Student: The target is a bacterial HEPN domain-containing protein: MKHDAAVGNALVLYRLESAGEKLTAAKDLLENKHYKDSVSRSYYAIFTAARALLATRQLDSSKHSGVISLFNQHFVKNGFICKDASKWLERAKLYREQADYGDFYIVSREEAEAQIKSATQFIEEVEKAIEKTK

The starting binder is a nanobody, numbered sequentially along its chain: QVQLQESGGGLVQAGGSLRLSCAASGRTSGIVTMGWFRQAPGTEREFVAAITTKRSSTYYADSVKGRFTISIDKAKNTVYLQMNSLKPEDTAVYYCAALVQLAEDDFEAYWGQGTQVTVSS

This is the structural model for those sequences.
Amino acid sequence: MKHDAAVGNALVLYRLESAGEKLTAAKDLLENKHYKDSVSRSYYAIFTAARALLATRQLDSSKHSGVISLFNQHFVKNGFICKDASKWLERAKLYREQADYGDFYIVSREEAEAQIKSATQFIEEVEKAIEKTK
Amino acid sequence: QVQLQESGGGLVQAGGSLRLSCAASGRTSGIVTMGWFRQAPGTEREFVAAITTKRSSTYYADSVKGRFTISIDKAKNTVYLQMNSLKPEDTAVYYCAALVQLAEDDFEAYWGQGTQVTVSS
């Protein structure tokens, strides 16, 4: 699926702003001891930022795995963004999948903090990468 | 449906300034980003600037950064493009665009009719 090239820049901006908002929500949830929800917000911050970078090349997918595959193929494999970005994205997906399918899954404060740190670093790297596309 | 009406185009000498306006009407509550694009004869339409409606985050093409400023009056559903230090290469038809979110992953773009900007040397 491709977006109209003319609208892509507007979508990049919206998604990057949305990723930042999700990261802020993750931090608020951590402060209020809602660790499972905090981890979920950190994943969606990372995922939304990845989609912002994909939009710079009119790439998208309706599936989370498709977004991750396109991100790795078009930006990580060629070194456009650091390999740590791929690790953060894949690990965040695994944490979210564990939370979604575990009725008694418990998230520690330390796990939620680690995911906020990963999401913060990921968004920073995506911002640098987006600047290179200008 | 969203309707966009541009105004403020015209002829200006190089080094001069011009302010474009774009008023949005219709079902405007779903607009998440508004922006400006331009097209010179024989070229593809190119991005100029965009602004988000929620936090007013801005994004500029490198060719206009530092010279153009996008802003929004949310009460009027109107976006502005202040164009300073104009150059002949800024000559183009300027189009207003709005990105509407219909659902989480469903977006639709609306376009104005365009307004001509001509920068003479």
């Amino acid at each position: 699926m491709k977006h109209d090239a003319a609208v892509g820049n507007a979508l990049v901006l919206y998604r990057l702003e949305s990723a930042g908002e999700k990261l802020t929500a993750a931090k608020d949830l951590l402060e209020n001891k809602h660790y499972k929800d905090s981890v979920s917000r950190s994943y969606y911050a990372i995922f939304t930022a990845a989609r912002a970078l994909l939009a710079t090349r009119q790439l998208d997918s309706s599936k989370h795995s498709g977004v991750i595959s396109l991100f790795n193929q078009h930006f990580v494999k060629n070194g456009f963004i650091c390999k740590d970005a791929s690790k953060w994205l894949e690990r965040a997906k695994l944490y979210r999948e564990q939370a979604d399918y575990g009725d008694f899954y418990i998230v520690s404060r330390e796990e939620a903090e680690a995911q906020i740190k990963s999401a913060t670093q990921f968004i920073e790297e995506v911002e640098k990468a987006i600047e290179k596309t200008k | 449906q969203v309707q966009l009406q541009e105004s403020g185009g015209g002829l200006v000498q190089a080094g001069g300034s011009l302010r474009l306006s774009c008023a949005a009407s219709g079902r405007t509550s779903g607009i998440v980003t508004m922006g400006w694009f331009r097209q010179a004869p024989g070229t593809e339409r190119e991005f100029v600037a965009a602004i988000t409606t929620k936090r007013s985050s801005t994004y500029y093409a490198d060719s206009v950064k530092g010279r153009f400023t996008i802003s929004i009056d949310k009460a009027k559903n109107t976006v502005y493009l202040q164009m300073n230090s104009l150059k002949p290469e800024d000559t183009a038809v300027y189009y207003c665009a709005a990105l509407v979110q219909l659902a989480e992953d469903d977006f639709e773009a609306y376009w104005g009719q365009g307004t001509q900007v001509t920068v003479s040397s």

None of these binders has been made or tested, so all structures and outcomes are computed predictions.

Does the replacement D105N hurt the binder's binding?

Tutor: No, it is predicted to help, and this variant becomes the current lead. D105, in the binder's CDR3, forms a salt bridge with the target's R51. Asparagine is similar in size but neutral, and it hydrogen-bonds to R51 while resting against it. A charge seems unnecessary here, though the contacts don't show why removing it helps.

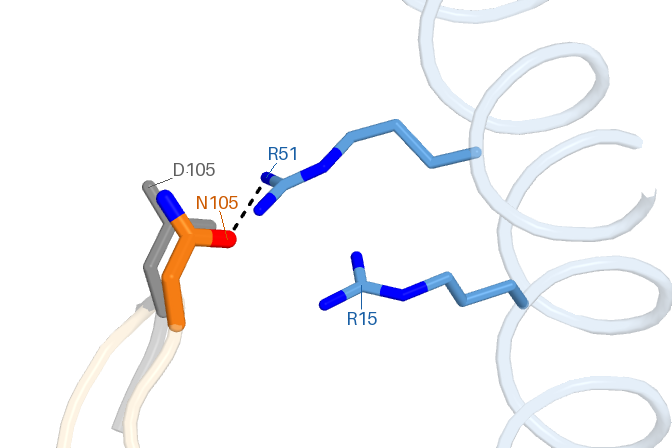
D105N near the target's R15 and R51, with the old side chain gray, the new one orange and target residues blue. The close-ups each come from a single predicted structure, whose polar contacts are dashed; a bond that most other predictions lack is treated as absent in the text.

Student: True or false: with T33V, S57N and L102R, the binder no longer binds as well as the current lead.

Tutor: False; it is predicted to bind better, and all three carry forward. In CDR1, valine swaps threonine's hydroxyl for a methyl, keeping contact with the target's A10 and adding Y14, which plausibly suits that nonpolar patch. In CDR2, N57 hydrogen-bonds to the target's E17 as serine does. CDR3 position 102 has no lasting contact either way. Since they arrive together, no single replacement gets the credit.

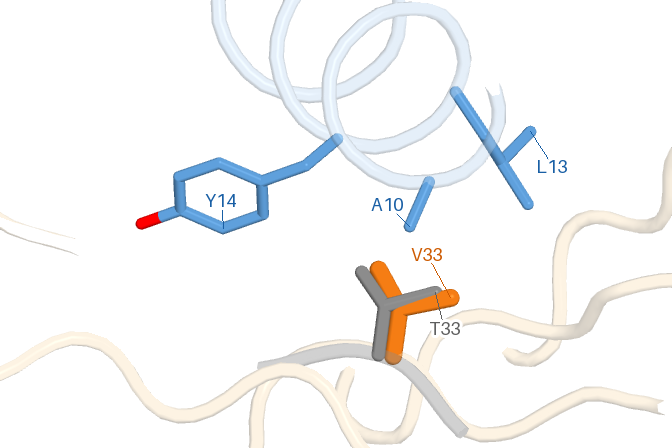
T33V with the target's A10, L13 and Y14.

Student: How does the variant with I51M, L99M and A109I stack up against the current lead?

Tutor: Far behind it in predicted binding. CDR2 position 51 only grazes the target's L13, before and after. In CDR3, M99 adds the target's Y14 to leucine's contacts with A10 and L11, and I109 sits more firmly on V7. Meanwhile the binder's V33 loses Y14. The longer side chains may disturb a close fit, but the cause isn't isolated.

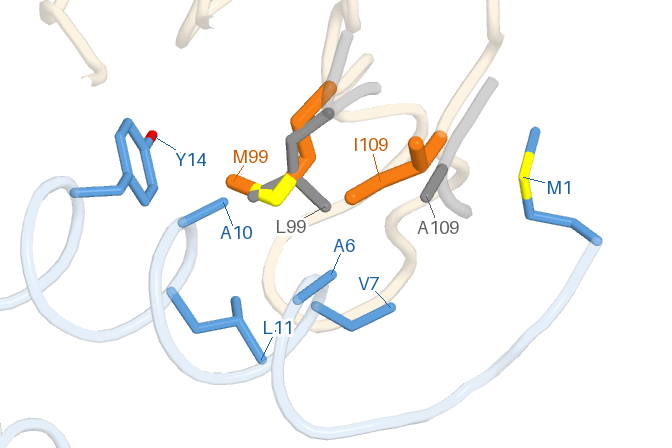
L99M and A109I with the target's V7, A10, L11 and Y14.

Student: Tell me whether R55Y leaves the binder binding better or worse than the current lead.

Tutor: Neither; predicted binding is about equal, so arginine stays. R55 in CDR2 lies against the target's E17 and E21, forming a salt bridge with E21. Tyrosine touches both, hydrogen-bonds to E21 and adds a backbone-mediated hydrogen bond with E17. Those bonds may make up for the lost charge pair.

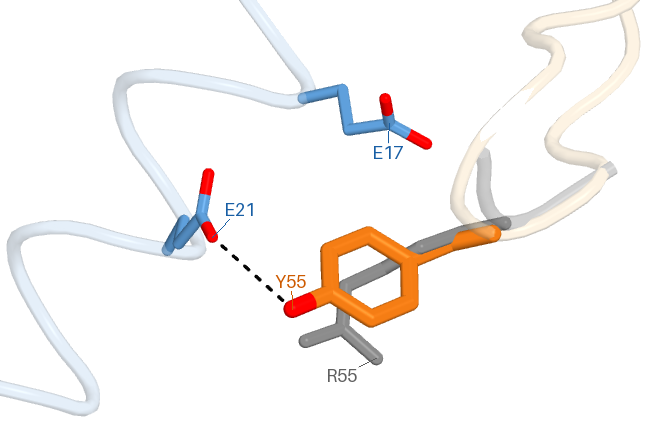
R55Y with the target's E17 and E21.

Student: Does the variant with V33R, K54H and Y59N represent an improvement in binding?

Tutor: No, a large predicted regression, with no reliable binding arrangement. In the current lead, V33 touches the target's A10 and Y14, while in CDR2, K54 pairs with E21 and Y59 rests on L13, I130 and K134. The variant brings a long charged group to a nonpolar patch, largely removes a positive charge and drops an aromatic ring. Any of these could contribute.

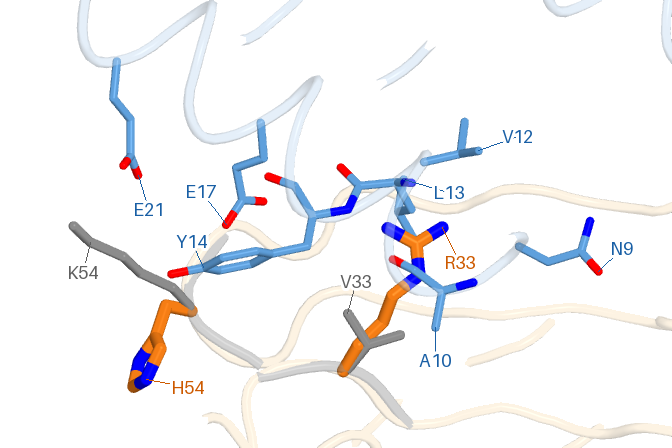
V33R and K54H, laid onto the earlier design's pose, near the target's A10, Y14, E17 and E21.

Student: Does F107W hurt binding?

Tutor: Yes, it is predicted to hurt badly. F107 in CDR3 nestles against the target's L11 and Y14, whereas the tryptophan variant cannot be placed on the target with confidence. The double ring is probably too large for this spot in the present arrangement.

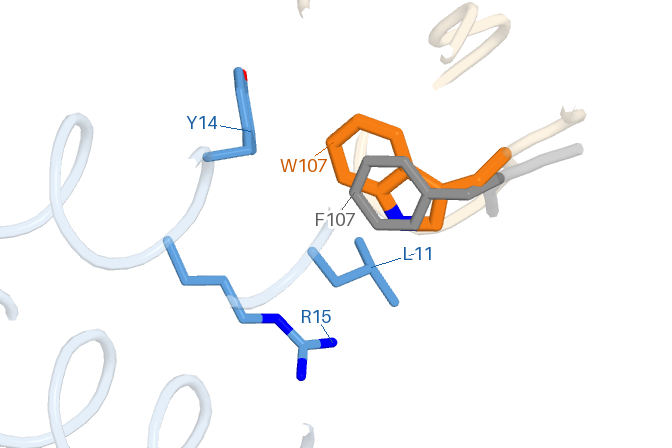
F107W with the target's L11, Y14 and R15.

Student: True or false: with V32F, T58V and L99F, the binder no longer binds as well as the current lead.

Tutor: True, it is predicted to bind far less well, and the modelled complex is uncertain. In the current lead, V32 of CDR1 touches the target's Y14, T58 of CDR2 just brushes L13, and L99 covers A10 and L11. Two new rings could crowd this helical surface, though the variant doesn't separate the three effects.

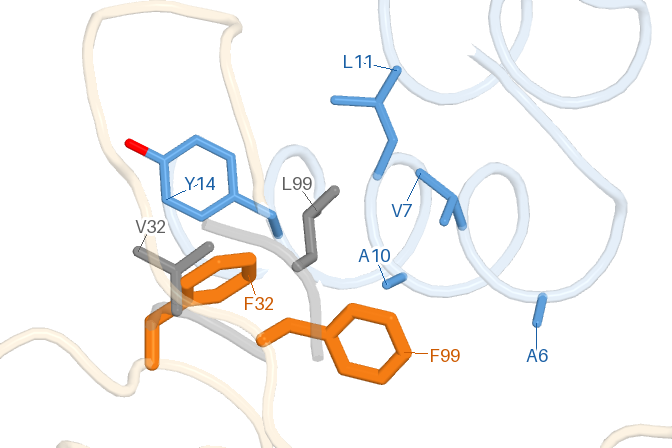
L99F and V32F with the target's A10, L11 and Y14.

Student: How does the V33I variant stack up against the current lead?

Tutor: Far behind it in the predictions, with no dependable placement on the target. Isoleucine is just as nonpolar as valine and only one carbon larger. That suggests the space against the target's A10 and Y14 is already full.

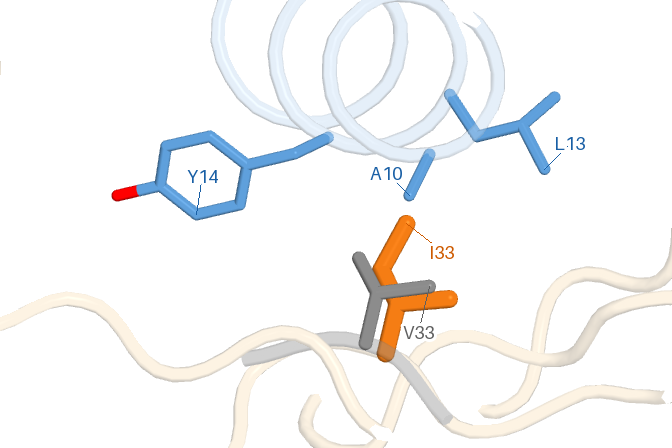
V33I with the target's A10, L13 and Y14.

Student: Tell me whether V32W, Y59R and F107D leave binding better or worse than the current lead's.

Tutor: Worse, as predicted, and the binder shifts on the target. W32 extends from the target's Y14 to E17, S18 and E21. R59 gives up I130 but hydrogen-bonds to N9 and T133. D107 keeps Y14, loses L11 and hydrogen-bonds to H3.

Elsewhere, the binder's R55 gains a salt bridge with the target's E17, but T52 and N57 lose their hydrogen bonds to it, and V33 leaves A10. The new contacts apparently don't repay those losses.

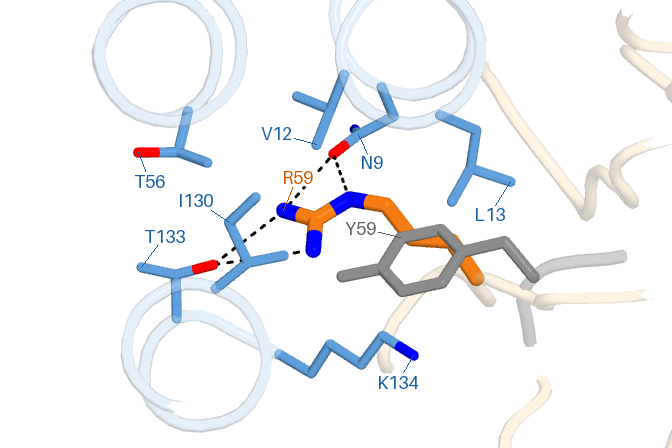
Y59R with the target's N9, V12, L13, T133 and K134.

Student: Does the R55K variant represent an improvement in binding?

Tutor: No; predicted binding is neither better nor worse, and R55 remains. Lysine still lies against the target's E17 and E21 but lacks arginine's salt bridge to E21. As with tyrosine, that bridge appears dispensable.

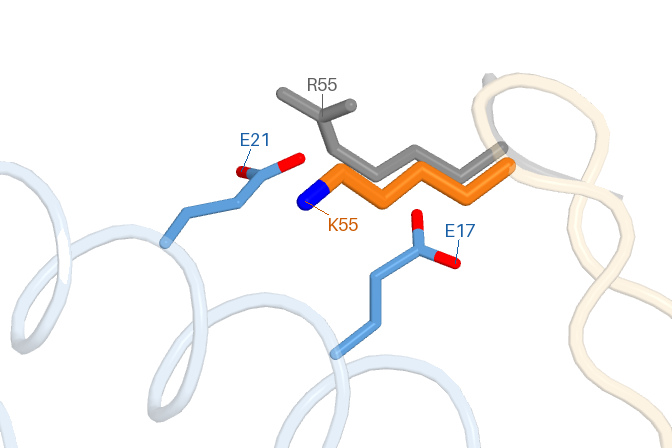
R55K with the target's E17 and E21.

Student: Does L99F on its own hurt binding?

Tutor: Yes, severely in the predictions, leaving no trustworthy complex. Leucine fits against the target's A10 and L11, where a wider, rigid ring probably cannot. This replacement alone could account for the earlier result with V32F and T58V, so that variant says little about those two.

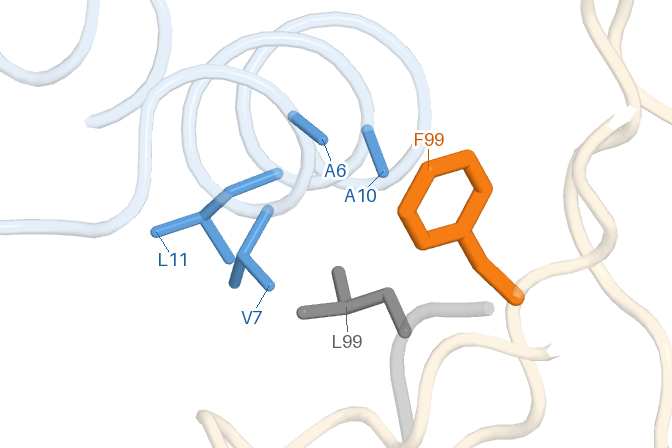
L99F with the target's A6, V7, A10 and L11.

Student: True or false: with N57D, the binder no longer binds as well as the current lead.

Tutor: True, it is predicted to bind much less well. Asparagine can donate a hydrogen bond to the target's E17, as the original serine can. Aspartate instead puts a negative charge beside that glutamate. Repulsion and the lost bond likely outweigh the backbone hydrogen bond that the binder's R55 gains with E17.

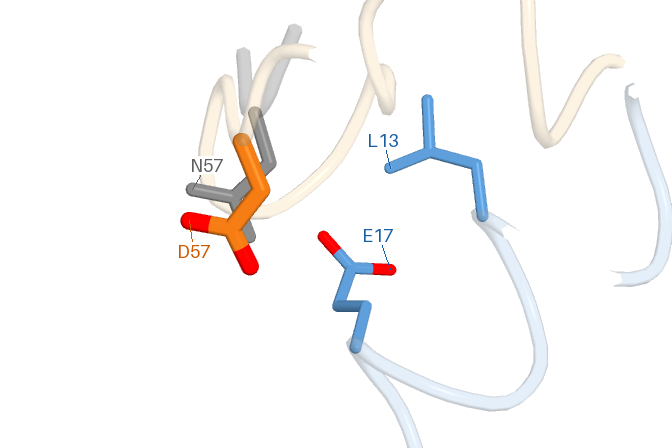
N57D with the target's L13 and E17.

Student: How does the variant with V32I, T52I and F107L stack up against the current lead?

Tutor: Far behind it in predicted binding, and its position on the target is unresolved. In the current lead, T52 of CDR2 touches the target's L13 and hydrogen-bonds to E17, which isoleucine's side chain cannot do. The variant also adds bulk at 32, beside the target's Y14, and removes the ring that meets L11 and Y14. Their shares of the loss are unknown.

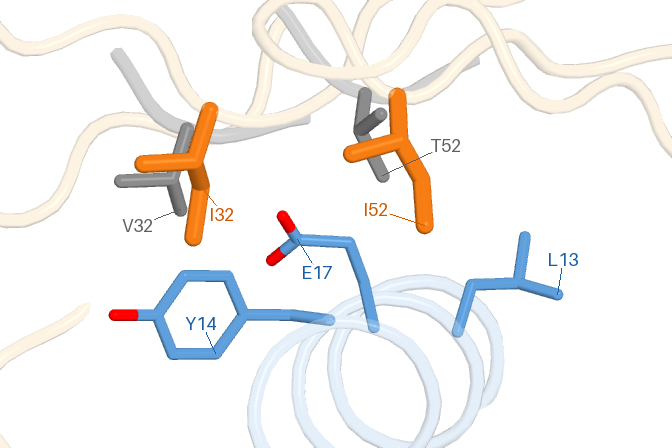
T52I and V32I with the target's L13, Y14 and E17.

Student: Tell me whether Y59F leaves binding better or worse than the current lead's.

Tutor: Neither; computed binding looks about equal, and the replacement isn't kept. Phenylalanine retains tyrosine's contacts with the target's L13, I130 and K134 and adds V12. The hydroxyl seems to contribute little.

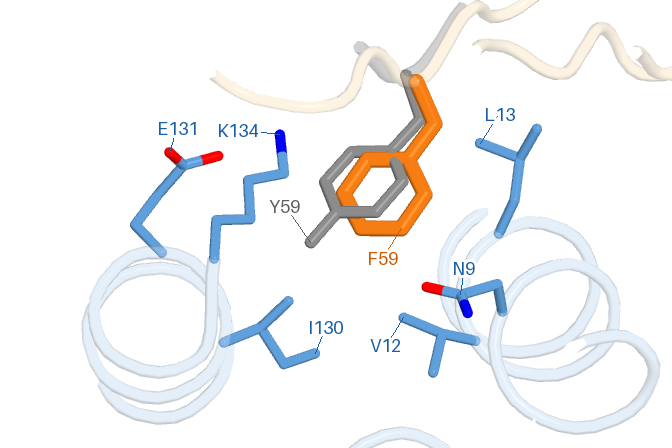
Y59F with the target's V12, L13, I130 and K134.

Student: Does the Y59D variant represent an improvement in binding?

Tutor: Yes, a predicted improvement, and it becomes the current lead. Aspartate loses the target's I130 but keeps L13 and forms a salt bridge with K134, the lysine at the end of the target chain. That charge pair is plausibly worth more than the ring's packing. Elsewhere, the binder's N105 now rests on the target's R51 without hydrogen-bonding to it.

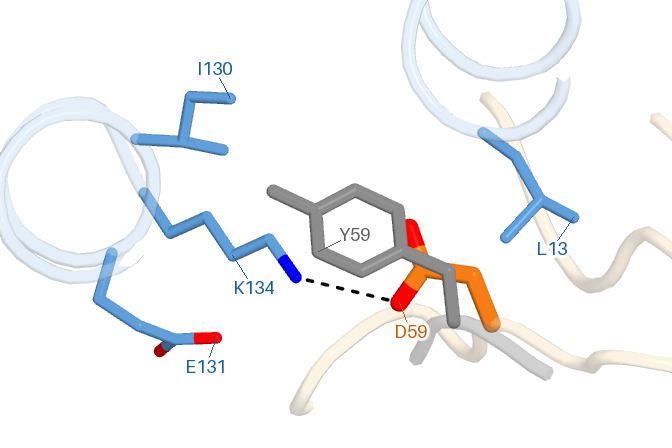
Y59D with the target's L13, I130, E131 and K134.

Student: Does going back with N105D hurt binding?

Tutor: No, predicted binding is essentially unchanged, and asparagine stays. In the current lead, N105 hydrogen-bonds to the target's R15 and D60 and leans on R51. Aspartate trades these for a salt bridge with R51, apparently an even exchange. Asparagine's earlier advantage may therefore depend on the rest of the binder.

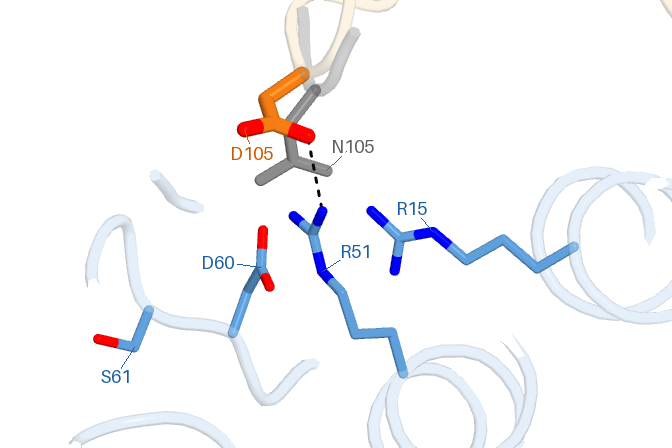
N105D with the target's R15, R51, D60 and S61.

Student: True or false: with T52V, the binder no longer binds as well as the current lead.

Tutor: True, its predicted binding is far weaker. Valine has nearly threonine's shape, keeps touching the target's L13 and E17, and even reaches Y14. But it has no hydroxyl to bond with E17, and the binder's K54 also loses its packing against E21. The same swap was part of a gain at position 33; here, facing a glutamate, the hydroxyl seems to matter.

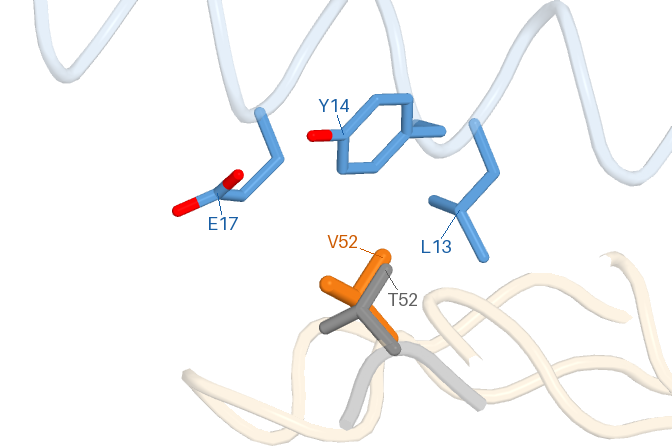
T52V with the target's L13, Y14 and E17.

Student: How does the V32Y variant stack up against the current lead?

Tutor: Far behind it in predicted binding. Tyrosine touches the target's Y14 just as valine does, gaining no new partner, while the binder's N105 loses its hydrogen bond to the target's D60. The contacts don't fully explain so large a drop, but the extra bulk may unsettle the neighbouring loops.

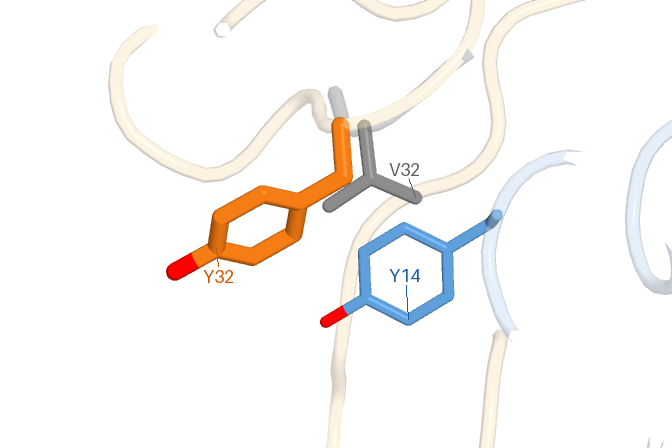
V32Y with the target's Y14.

Student: Which design comes out best overall?

Tutor: The one carrying T33V, S57N, Y59D, L102R and D105N. Its interface is modelled with confidence, and it is predicted to bind far better than the starting nanobody: QVQLQESGGGLVQAGGSLRLSCAASGRTSGIVVMGWFRQAPGTEREFVAAITTKRSNTDYADSVKGRFTISIDKAKNTVYLQMNSLKPEDTAVYYCAALVQRAENDFEAYWGQGTQVTVSS

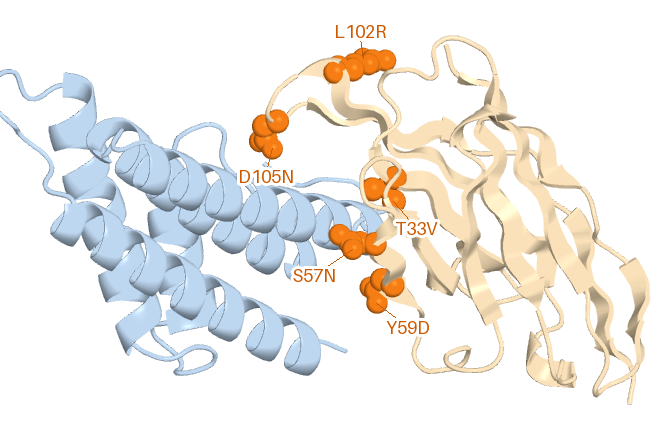
The whole final complex, with the target pale blue, the binder pale orange and side chains that differ from the start as orange spheres.

Student: What does this target want from a binder?

Tutor: The predictions favor a close nonpolar fit over the target's helical A10, L11 and Y14, supplied by the binder's V32, V33, L99 and F107. Enlarging any one of these alone costs heavily, even by a single carbon at 33. The binder's Q101 also hydrogen-bonds to Y14, and framework residues F37, F47 and W111 cover the target's A6, V7 and N9, though none of those four is varied here.

At the target's E17, the predictions favor small hydrogen-bond donors, as in the binder's T52 and N57. The binder's K54 pairs with the target's E21, but it is never replaced alone, so its importance is uncertain. Binder position 55 accepts arginine, lysine or tyrosine about equally. At 59, aspartate facing the target's K134 does better than tyrosine, and at 105, near the target's R51, either asparagine or aspartate serves in the final design.

What the predictions disfavor is extra bulk on the nonpolar patch, losing the hydroxyl at binder position 52, and a negative charge at 57 beside the target's E17.